# Mutating a nanobody against an archaeal PIN domain

The target was a PIN domain-containing protein from Euryarchaeota, possibly one domain of a longer chain.

Target sequence: MIVLDASVIIDSLLPKMRDRYKKSSELLETVSKRGIAIHAPMILKIELASVLSRKKGANIVRRFVDELISEIELISEENLVVAAYNLAFEVKGRAVDLYYITATKLTGSILITNDKIMAKNANKCGVEAYYLIEEFDDVLKRIKEISELS

The site was mostly helical, with hydrophobic residues such as Leu28, Phe64 and Leu68 among charged ones such as Glu29, Lys56, Arg63, Glu67 and Glu71. The binder was a 124-residue nanobody, numbered sequentially rather than by an antibody scheme.

Starting sequence: QVQLQQSGGGLVQAGGSLRLSCAASGRGYGTGYIGWFRQAPGKEREFVGGIRSVGDVTTYADSVRGRFTISRDDAKATVYLQMNSLKPEDTAVYYCATLRIFYTPGSREGYRIWGQGTQVTVSS

Predicted starting complex, target first:
Amino acid sequence: MIVLDASVIIDSLLPKMRDRYKKSSELLETVSKRGIAIHAPMILKIELASVLSRKKGANIVRRFVDELISEIELISEENLVVAAYNLAFEVKGRAVDLYYITATKLTGSILITNDKIMAKNANKCGVEAYYLIEEFDDVLKRIKEISELS
Amino acid sequence: QVQLQQSGGGLVQAGGSLRLSCAASGRGYGTGYIGWFRQAPGKEREFVGGIRSVGDVTTYADSVRGRFTISRDDAKATVYLQMNSLKPEDTAVYYCATLRIFYTPGSREGYRIWGQGTQVTVSS
Repeated sequence: MIVLDASVIIDSLLPKMRDRYKKSSELLETVSKRGIAIHAPMILKIELASVLSRKKGANIVRRFVDELISEIELISEENLVVAAYNLAFEVKGRAVDLYYITATKLTGSILITNDKIMAKNANKCGVEAYYLIEEFDDVLKRIKEISELS
Repeated sequence: QVQLQQSGGGLVQAGGSLRLSCAASGRGYGTGYIGWFRQAPGKEREFVGGIRSVGDVTTYADSVRGRFTISRDDAKATVYLQMNSLKPEDTAVYYCATLRIFYTPGSREGYRIWGQGTQVTVSS
């Protein structure tokens, strides 16, 4: 199983991001074709809506976000908040990072992100995490290994 | 269920213009990406271009760039293919299709819901 954050999904939608777009869209297609479960904290829905609504009207964005999250196993903050709160005292990180790190630990997943800070913070917590942009080949290798174990 | 209803084809002289429509109905109006394809007699179906509903990102095959324009009317849940400066080699059945979430536009297996097809004939 894997955890993805909003950065990977957003970059996969924007061809102007060039290398980030290519890597993110290829990752998502690979994960989908291999049937690998994607998990994320519920805050992902808010993050996607916030970013995407800047360019399009609410009805279109709401429908598109609903489609995106239908492919993702969302974990409610109720199931994450206590562990994320305790983690805040061990690692200096942003609140969003702590939710993603906690979700990754809870599901026994790996974390894949286009946010270098999130990846660093996750690794400090003992979570297997990758900054996709610089570790793309390693990520694809890990994805193939995960799919072969299922 | 999503259905794609196409309209707007026909016969036109070389140099002329046509606009094709692809109207989505049912659940999931014009999801993340609508692609246009065409198939000439005896040839394989080829990508023409497409549009992503969020971000208004359009892409075009090299053979139609500058001549074809794809646009979207969100209120009508309809995608349009405006074809200008038509040539006899543009003669084909044109299809619209929805791309599955997380598939790339280049992945043919990612297009699972297809319109019924619209004949375009360009005479010399």

All structures and binding effects were computed, not measured, and may be mistaken. Each candidate was built on and compared with the parent sequence, the best design up to that point.

## Y103G, T104Y, S107T

In CDR3, Tyr103 lay against target Glu29 and Lys33, while Thr104 and Ser107 hydrogen-bonded to that glutamate. The candidate ranked far lower and had no reliable pose. Together, the mutations may have dismantled the contacts around target Glu29.

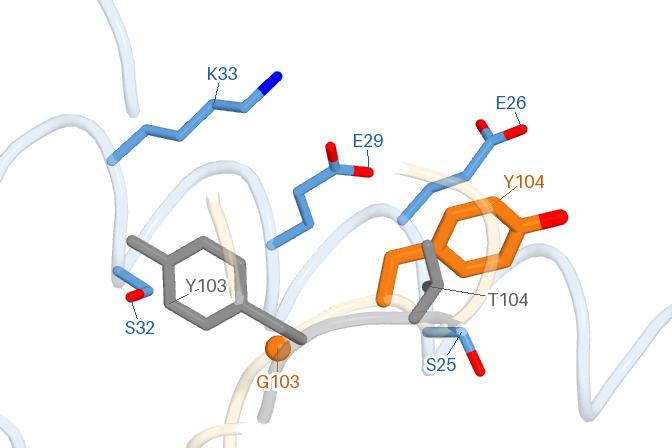
T104Y and Y103G near target Glu29 and Lys33, with old side chains gray, new ones orange and target residues blue. The close-ups each come from a single predicted structure, whose polar contacts are dashed; the text follows the consensus of the predictions, so the two can differ.

## I101F, F102R, S107N

Ile101 touched target Phe64 and Leu68, Phe102 sat among target Leu28, Ile38, Leu68 and Ile72, and Ser107 bonded to target Glu29. Computed binding went down sharply, leaving the placement uncertain. Charge in that hydrophobic patch was one plausible cause.

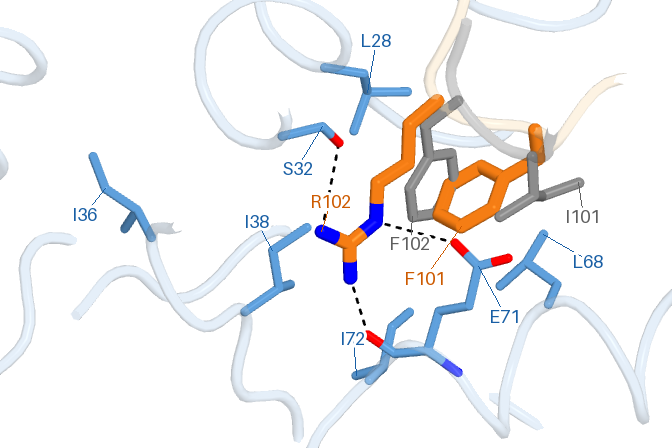
F102R and I101F near target Leu28, Ile38 and Leu68.

## Y29H, S53K

Tyr29 in CDR1 rested on target Arg63, and Ser53 in CDR2 grazed target Lys56, Ile60 and Phe64. The calculation favored the pair, which became the parent sequence. His29 had no stable contact, but Lys53 met target Ile60 and binder Thr31 gained target Arg63 and Phe64. The loops may have settled better.

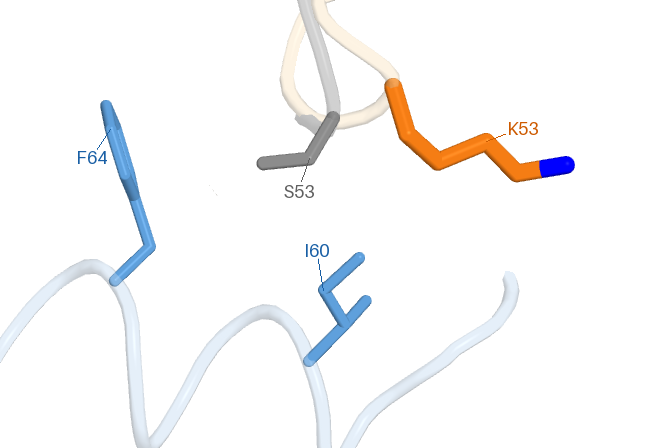
S53K beside target Ile60 and Phe64.

## H29D, V54F, F102I

His29 lacked a steady partner, Val54 contacted target Leu52, Ile60 and Phe64, and Phe102 filled its hydrophobic patch. This set was strongly disfavored, with no dependable pose. Both hydrophobic replacements changed shape, which may matter as much as oiliness.

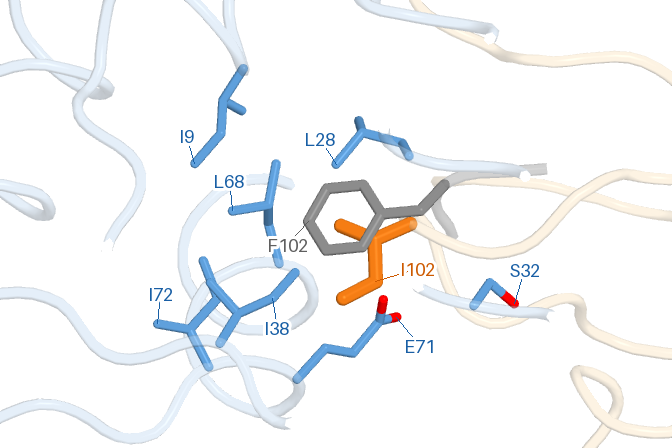
F102I among target Leu28, Ile38 and Ile72.

## T31D, G55D, V57H

Thr31 touched target Ile60, Arg63 and Phe64, Gly55 skimmed target Leu14, and Val57 lay on target Pro15. Computed binding went up, and all three mutations were carried forward. His57 kept the proline contact, while both aspartates made only light contact. Binder His29 now reached target Asp66 and Glu67, and the binder's Gly32 backbone bonded to that glutamate, suggesting a better-seated CDR1.

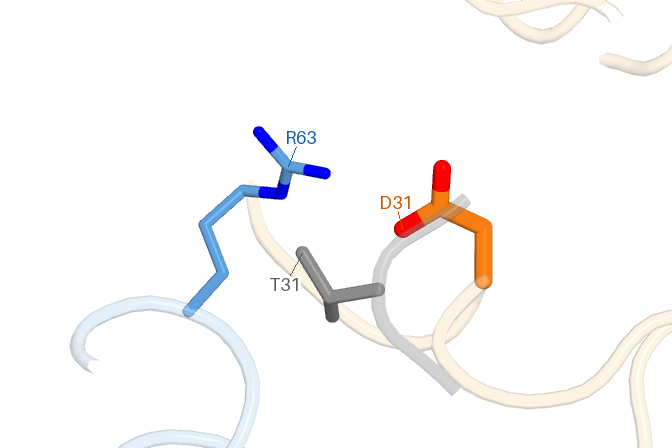
T31D near target Arg63, with the old binder laid onto the new pose.

## H29Y, D31N, R52S

His29 leaned on target Asp66 and Glu67, and Asp31 brushed target Arg63. Arg52 bonded to the target's Leu13 backbone and touched target Phe64. The candidate fell far below the parent sequence in rank. Ser52 kept the bond but not the Phe64 contact, Tyr29 left the acidic pair, and binder Gly32 lost its bond, so losses in both loops probably contributed.

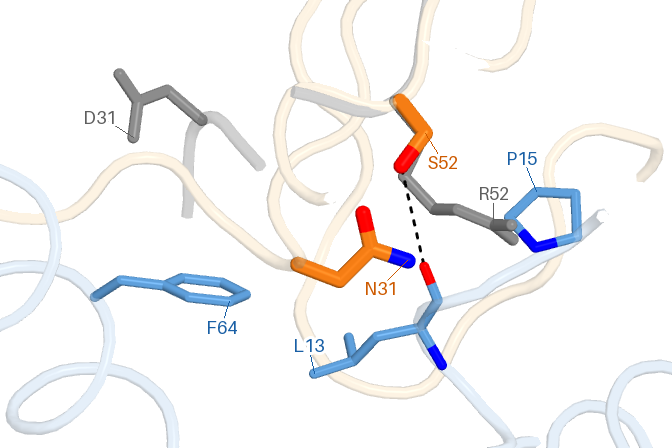
R52S and D31N near target Leu13, Pro15 and Phe64, with the old binder laid onto the new pose.

## D55E, R100Y, T104N

Asp55 grazed target Leu13 and Lys56, Arg100 grazed target Glu71, and Thr104 bonded to target Glu29. The combination was computed to be unfavorable. Tyr100 bonded to target Glu71 and Asn104 to target Ser25 and Glu29, but binder Gly32 and Arg52 lost their hydrogen bonds, perhaps outweighing those gains.

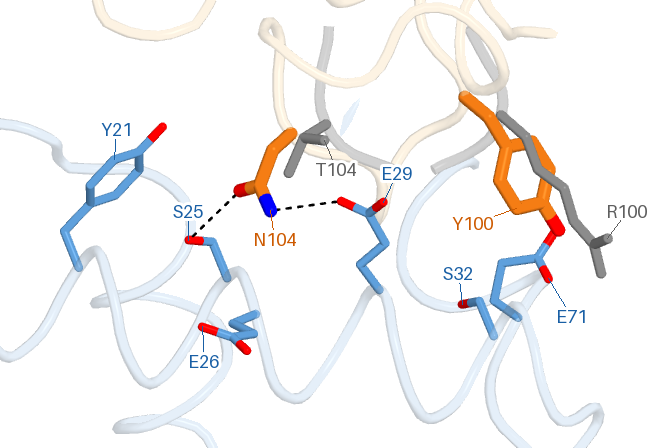
T104N and R100Y with target Ser25, Glu29 and Glu71.

## D31K, K53I, F102R

Asp31 lightly touched target Arg63 and Glu67, Lys53 skimmed target Ile60, and Phe102 lay against target Leu28 and Ile38. Computed binding dropped steeply, and no trustworthy pose emerged. Arginine again replaced the hydrophobic ring, though its share of the loss was not isolated.

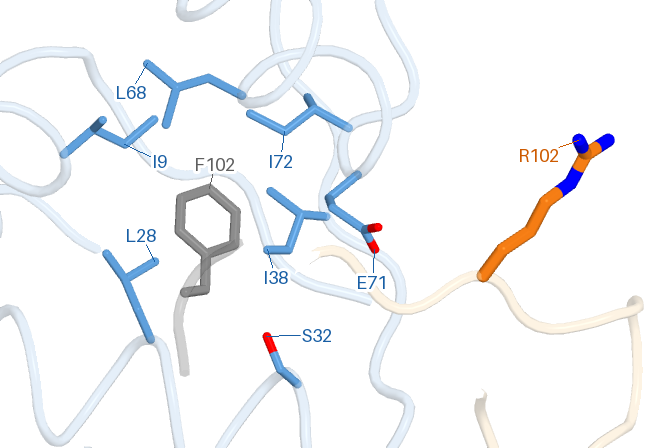
F102R near target Leu28, Ile38 and Leu68, with the variant laid onto the earlier design's pose.

## F102M, T104H, S107N

Phe102 occupied the hydrophobic patch, while Thr104 and Ser107 bonded to target Glu29. The calculation heavily disfavored this candidate. Met102 missed target Ile38 and Leu68, and His104 lost its hydrogen bond, although Asn107 kept one. A flexible chain may fill the patch less well than a ring.

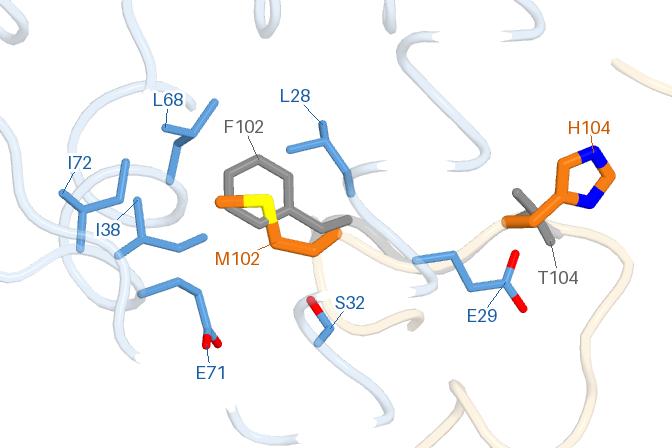
F102M and T104H near target Leu28, Glu29 and Ile72.

## D31S, T104I

Asp31 sat at the edge of target Arg63, and Thr104 bonded to target Glu29. The pair ranked much lower, without a credible pose. Isoleucine lacks threonine's hydroxyl and serine lacks aspartate's charge, and either loss could have mattered.

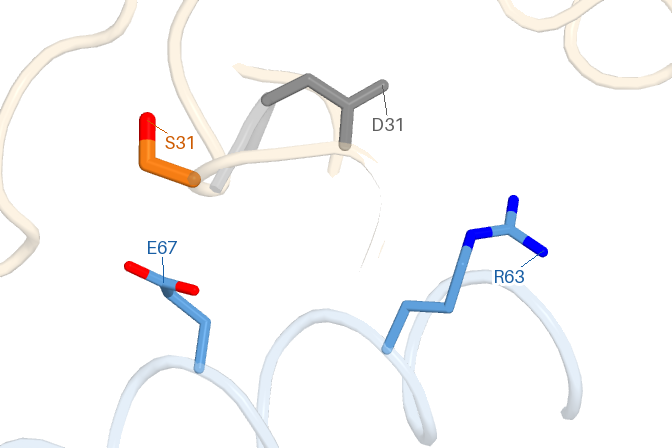
D31S near target Arg63 and Glu67.

## G30A

Gly30 made only glancing contact with target Glu67. Computed binding went down. Ala30 found no steady partner, binder His29 lost target Asp66, and binder Arg52 and Ile101 lost target Phe64. The loop may need glycine's backbone freedom.

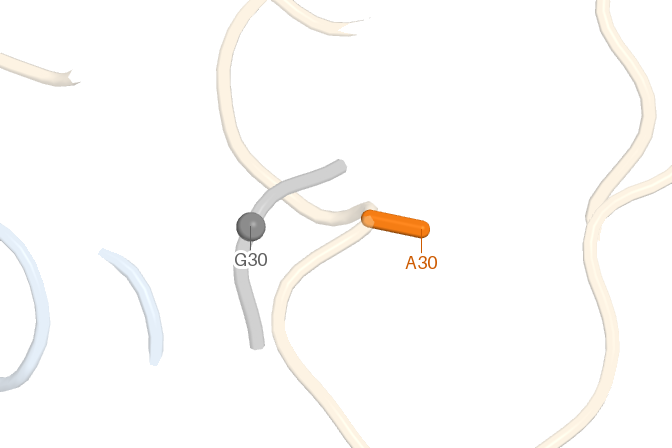
G30A, with the old binder laid onto the new pose and no target residue close enough to draw.

## G30Y, S107H

Gly30 brushed target Glu67, and Ser107 bonded to target Glu29. These mutations were computed to be unfavorable. Tyr30 added little contact, His107 lost the bond, and binder His29 left both acidic partners, again consistent with a preference for glycine.

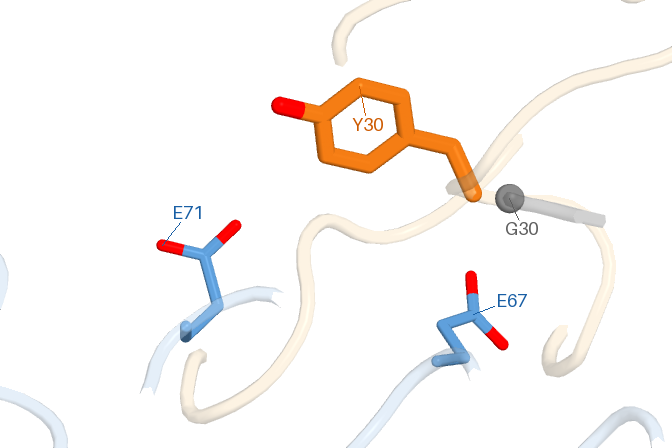
G30Y near target Glu67 and Glu71.

## G32K

Gly32 bonded through its backbone to target Glu67. The candidate ranked far lower. Lys32 lay against the glutamate without a salt bridge, the backbone bond vanished, and binder His29 lost its contacts. A side chain here probably displaced CDR1, despite the complementary charge.

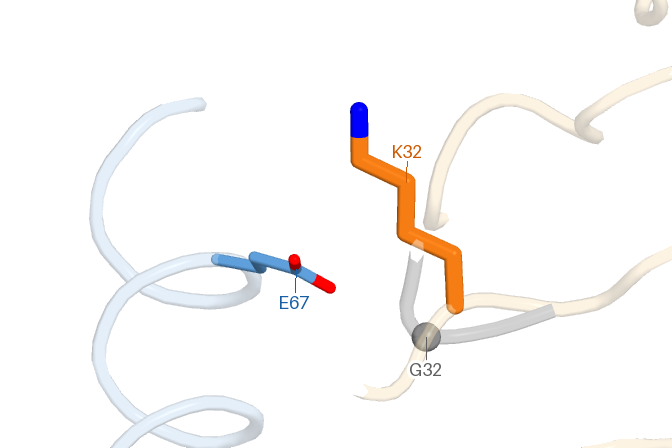
G32K beside target Glu67.

## K53S

Lys53 only skimmed target Ile60. Restoring serine was computed to be favorable and gave the next parent sequence. Ser53 made a backbone hydrogen bond to target Lys56, which also formed a salt bridge with framework Asp74, and binder Val54 regained target Leu52. Removing a long cation near that lysine probably helped, hinting that Y29H had supplied the earlier gain.

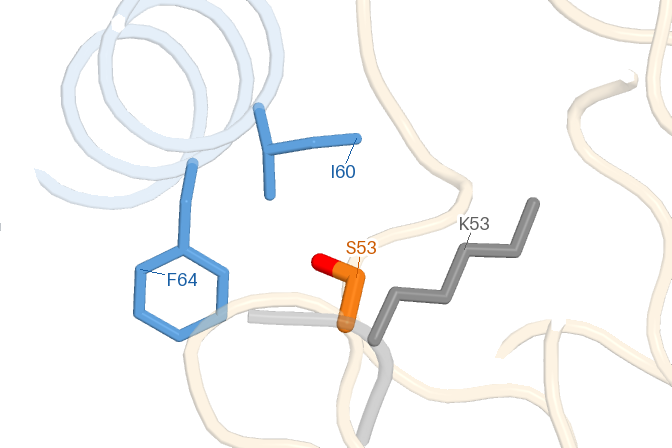
K53S near target Ile60 and Phe64.

## S53D, F102Y

Ser53 bonded to target Lys56, and Phe102 contacted target Leu28, Ile38 and Ile72. Computed binding fell markedly. Asp53 kept the bond, while Tyr102 bonded to the target's Leu68 backbone but lost both isoleucines. The hydroxyl may have shifted the ring, though the aspartate could also have contributed.

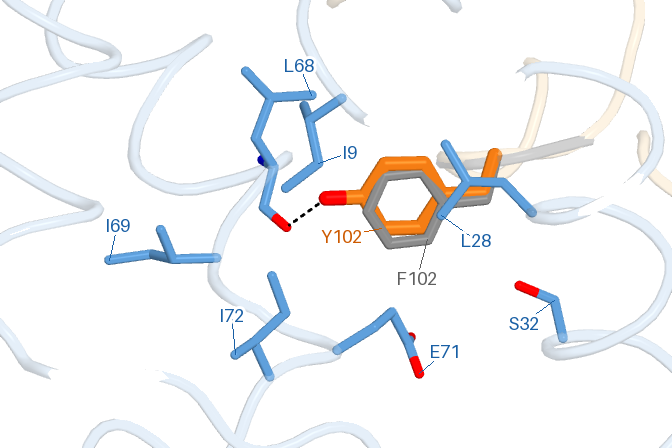
F102Y among target Leu28, Leu68 and Ile72.

## D55E

Asp55 lay loosely near target Leu13, Lys55 and Lys56. The calculation disfavored the longer acid. Glu55 settled on target Leu14, and binder Arg52 lost its bond to target Leu13 and its contact with target Phe64. The earlier Glu55 candidate showed the same losses, suggesting that the extra length disturbed CDR2.

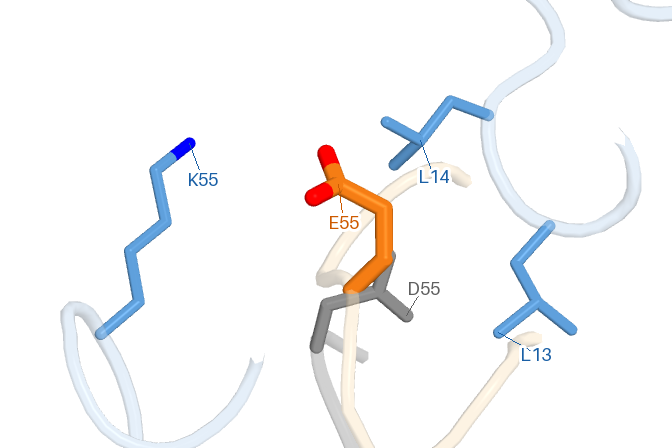
D55E near target Leu13, Leu14 and Lys55.

## D31N, V54T, S107N

In this parent sequence, Asp31 formed a salt bridge with target Arg63, Val54 touched target Leu52 and Phe64, and Ser107 bonded to target Glu29. The set was computed to be highly unfavorable. Neutral Asn31 lost the bridge, polar Thr54 lost the leucine, and Asn107 had no lasting contact. The costs probably accumulated.

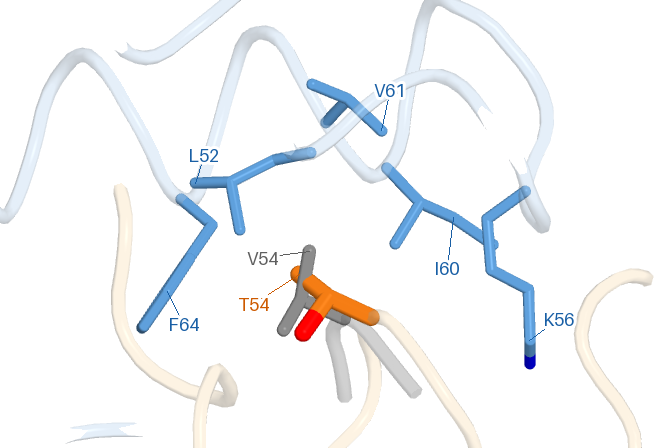
V54T near target Leu52, Ile60 and Phe64.

## F102K

Phe102 nestled against target Leu28, Ile38 and Ile72. This single mutation ranked far lower. Lys102 kept the backbone bond to target Glu29 and gained a salt bridge with target Glu71, but abandoned all three hydrophobic partners. The bridge apparently could not replace the ring's packing.

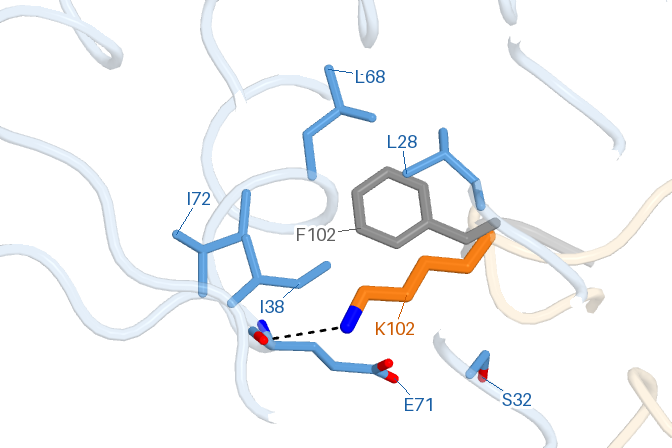
F102K near target Leu28, Ile38 and Glu71.

## The final design

The best design came from K53S and ranked far higher than the start, with a confidently predicted interface. It retained Y29H, T31D, G55D and V57H.

Final sequence: QVQLQQSGGGLVQAGGSLRLSCAASGRGHGDGYIGWFRQAPGKEREFVGGIRSVDDHTTYADSVRGRFTISRDDAKATVYLQMNSLKPEDTAVYYCATLRIFYTPGSREGYRIWGQGTQVTVSS

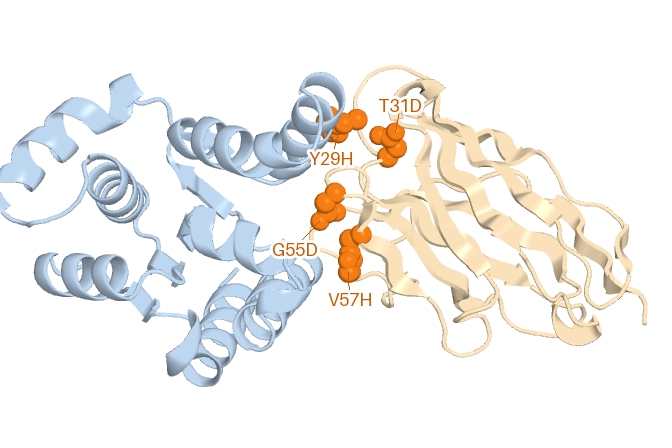
The final complex, with the target pale blue, the binder pale orange and side chains differing from the start as orange spheres.

## What the predictions favor

In CDR3, the predictions favored Phe102 against target Leu28, Ile38 and Ile72, with Ile101 alongside. Every candidate replacing that phenylalanine ranked far lower, although only lysine was tested alone. The small hydroxyl residues Thr104 and Ser107 appeared to suit target Glu29.

In CDR1, they favored His29 against target Asp66 and Glu67, an acid at binder position 31 facing target Arg63, and glycines at binder positions 30 and 32. In CDR2, the preferred design had Arg52 reaching target Leu13, a small Ser53 near target Lys56, hydrophobic Val54 on target Leu52 and Phe64, and His57 on target Pro15. Support for several of these came only from combined mutations.

The calculations argued against charge in the hydrophobic patch, side chains on those CDR1 glycines, and longer residues such as lysine at binder position 53 or glutamate at 55. New polar contacts did not improve predicted binding when they came at the cost of existing packing or backbone bonds.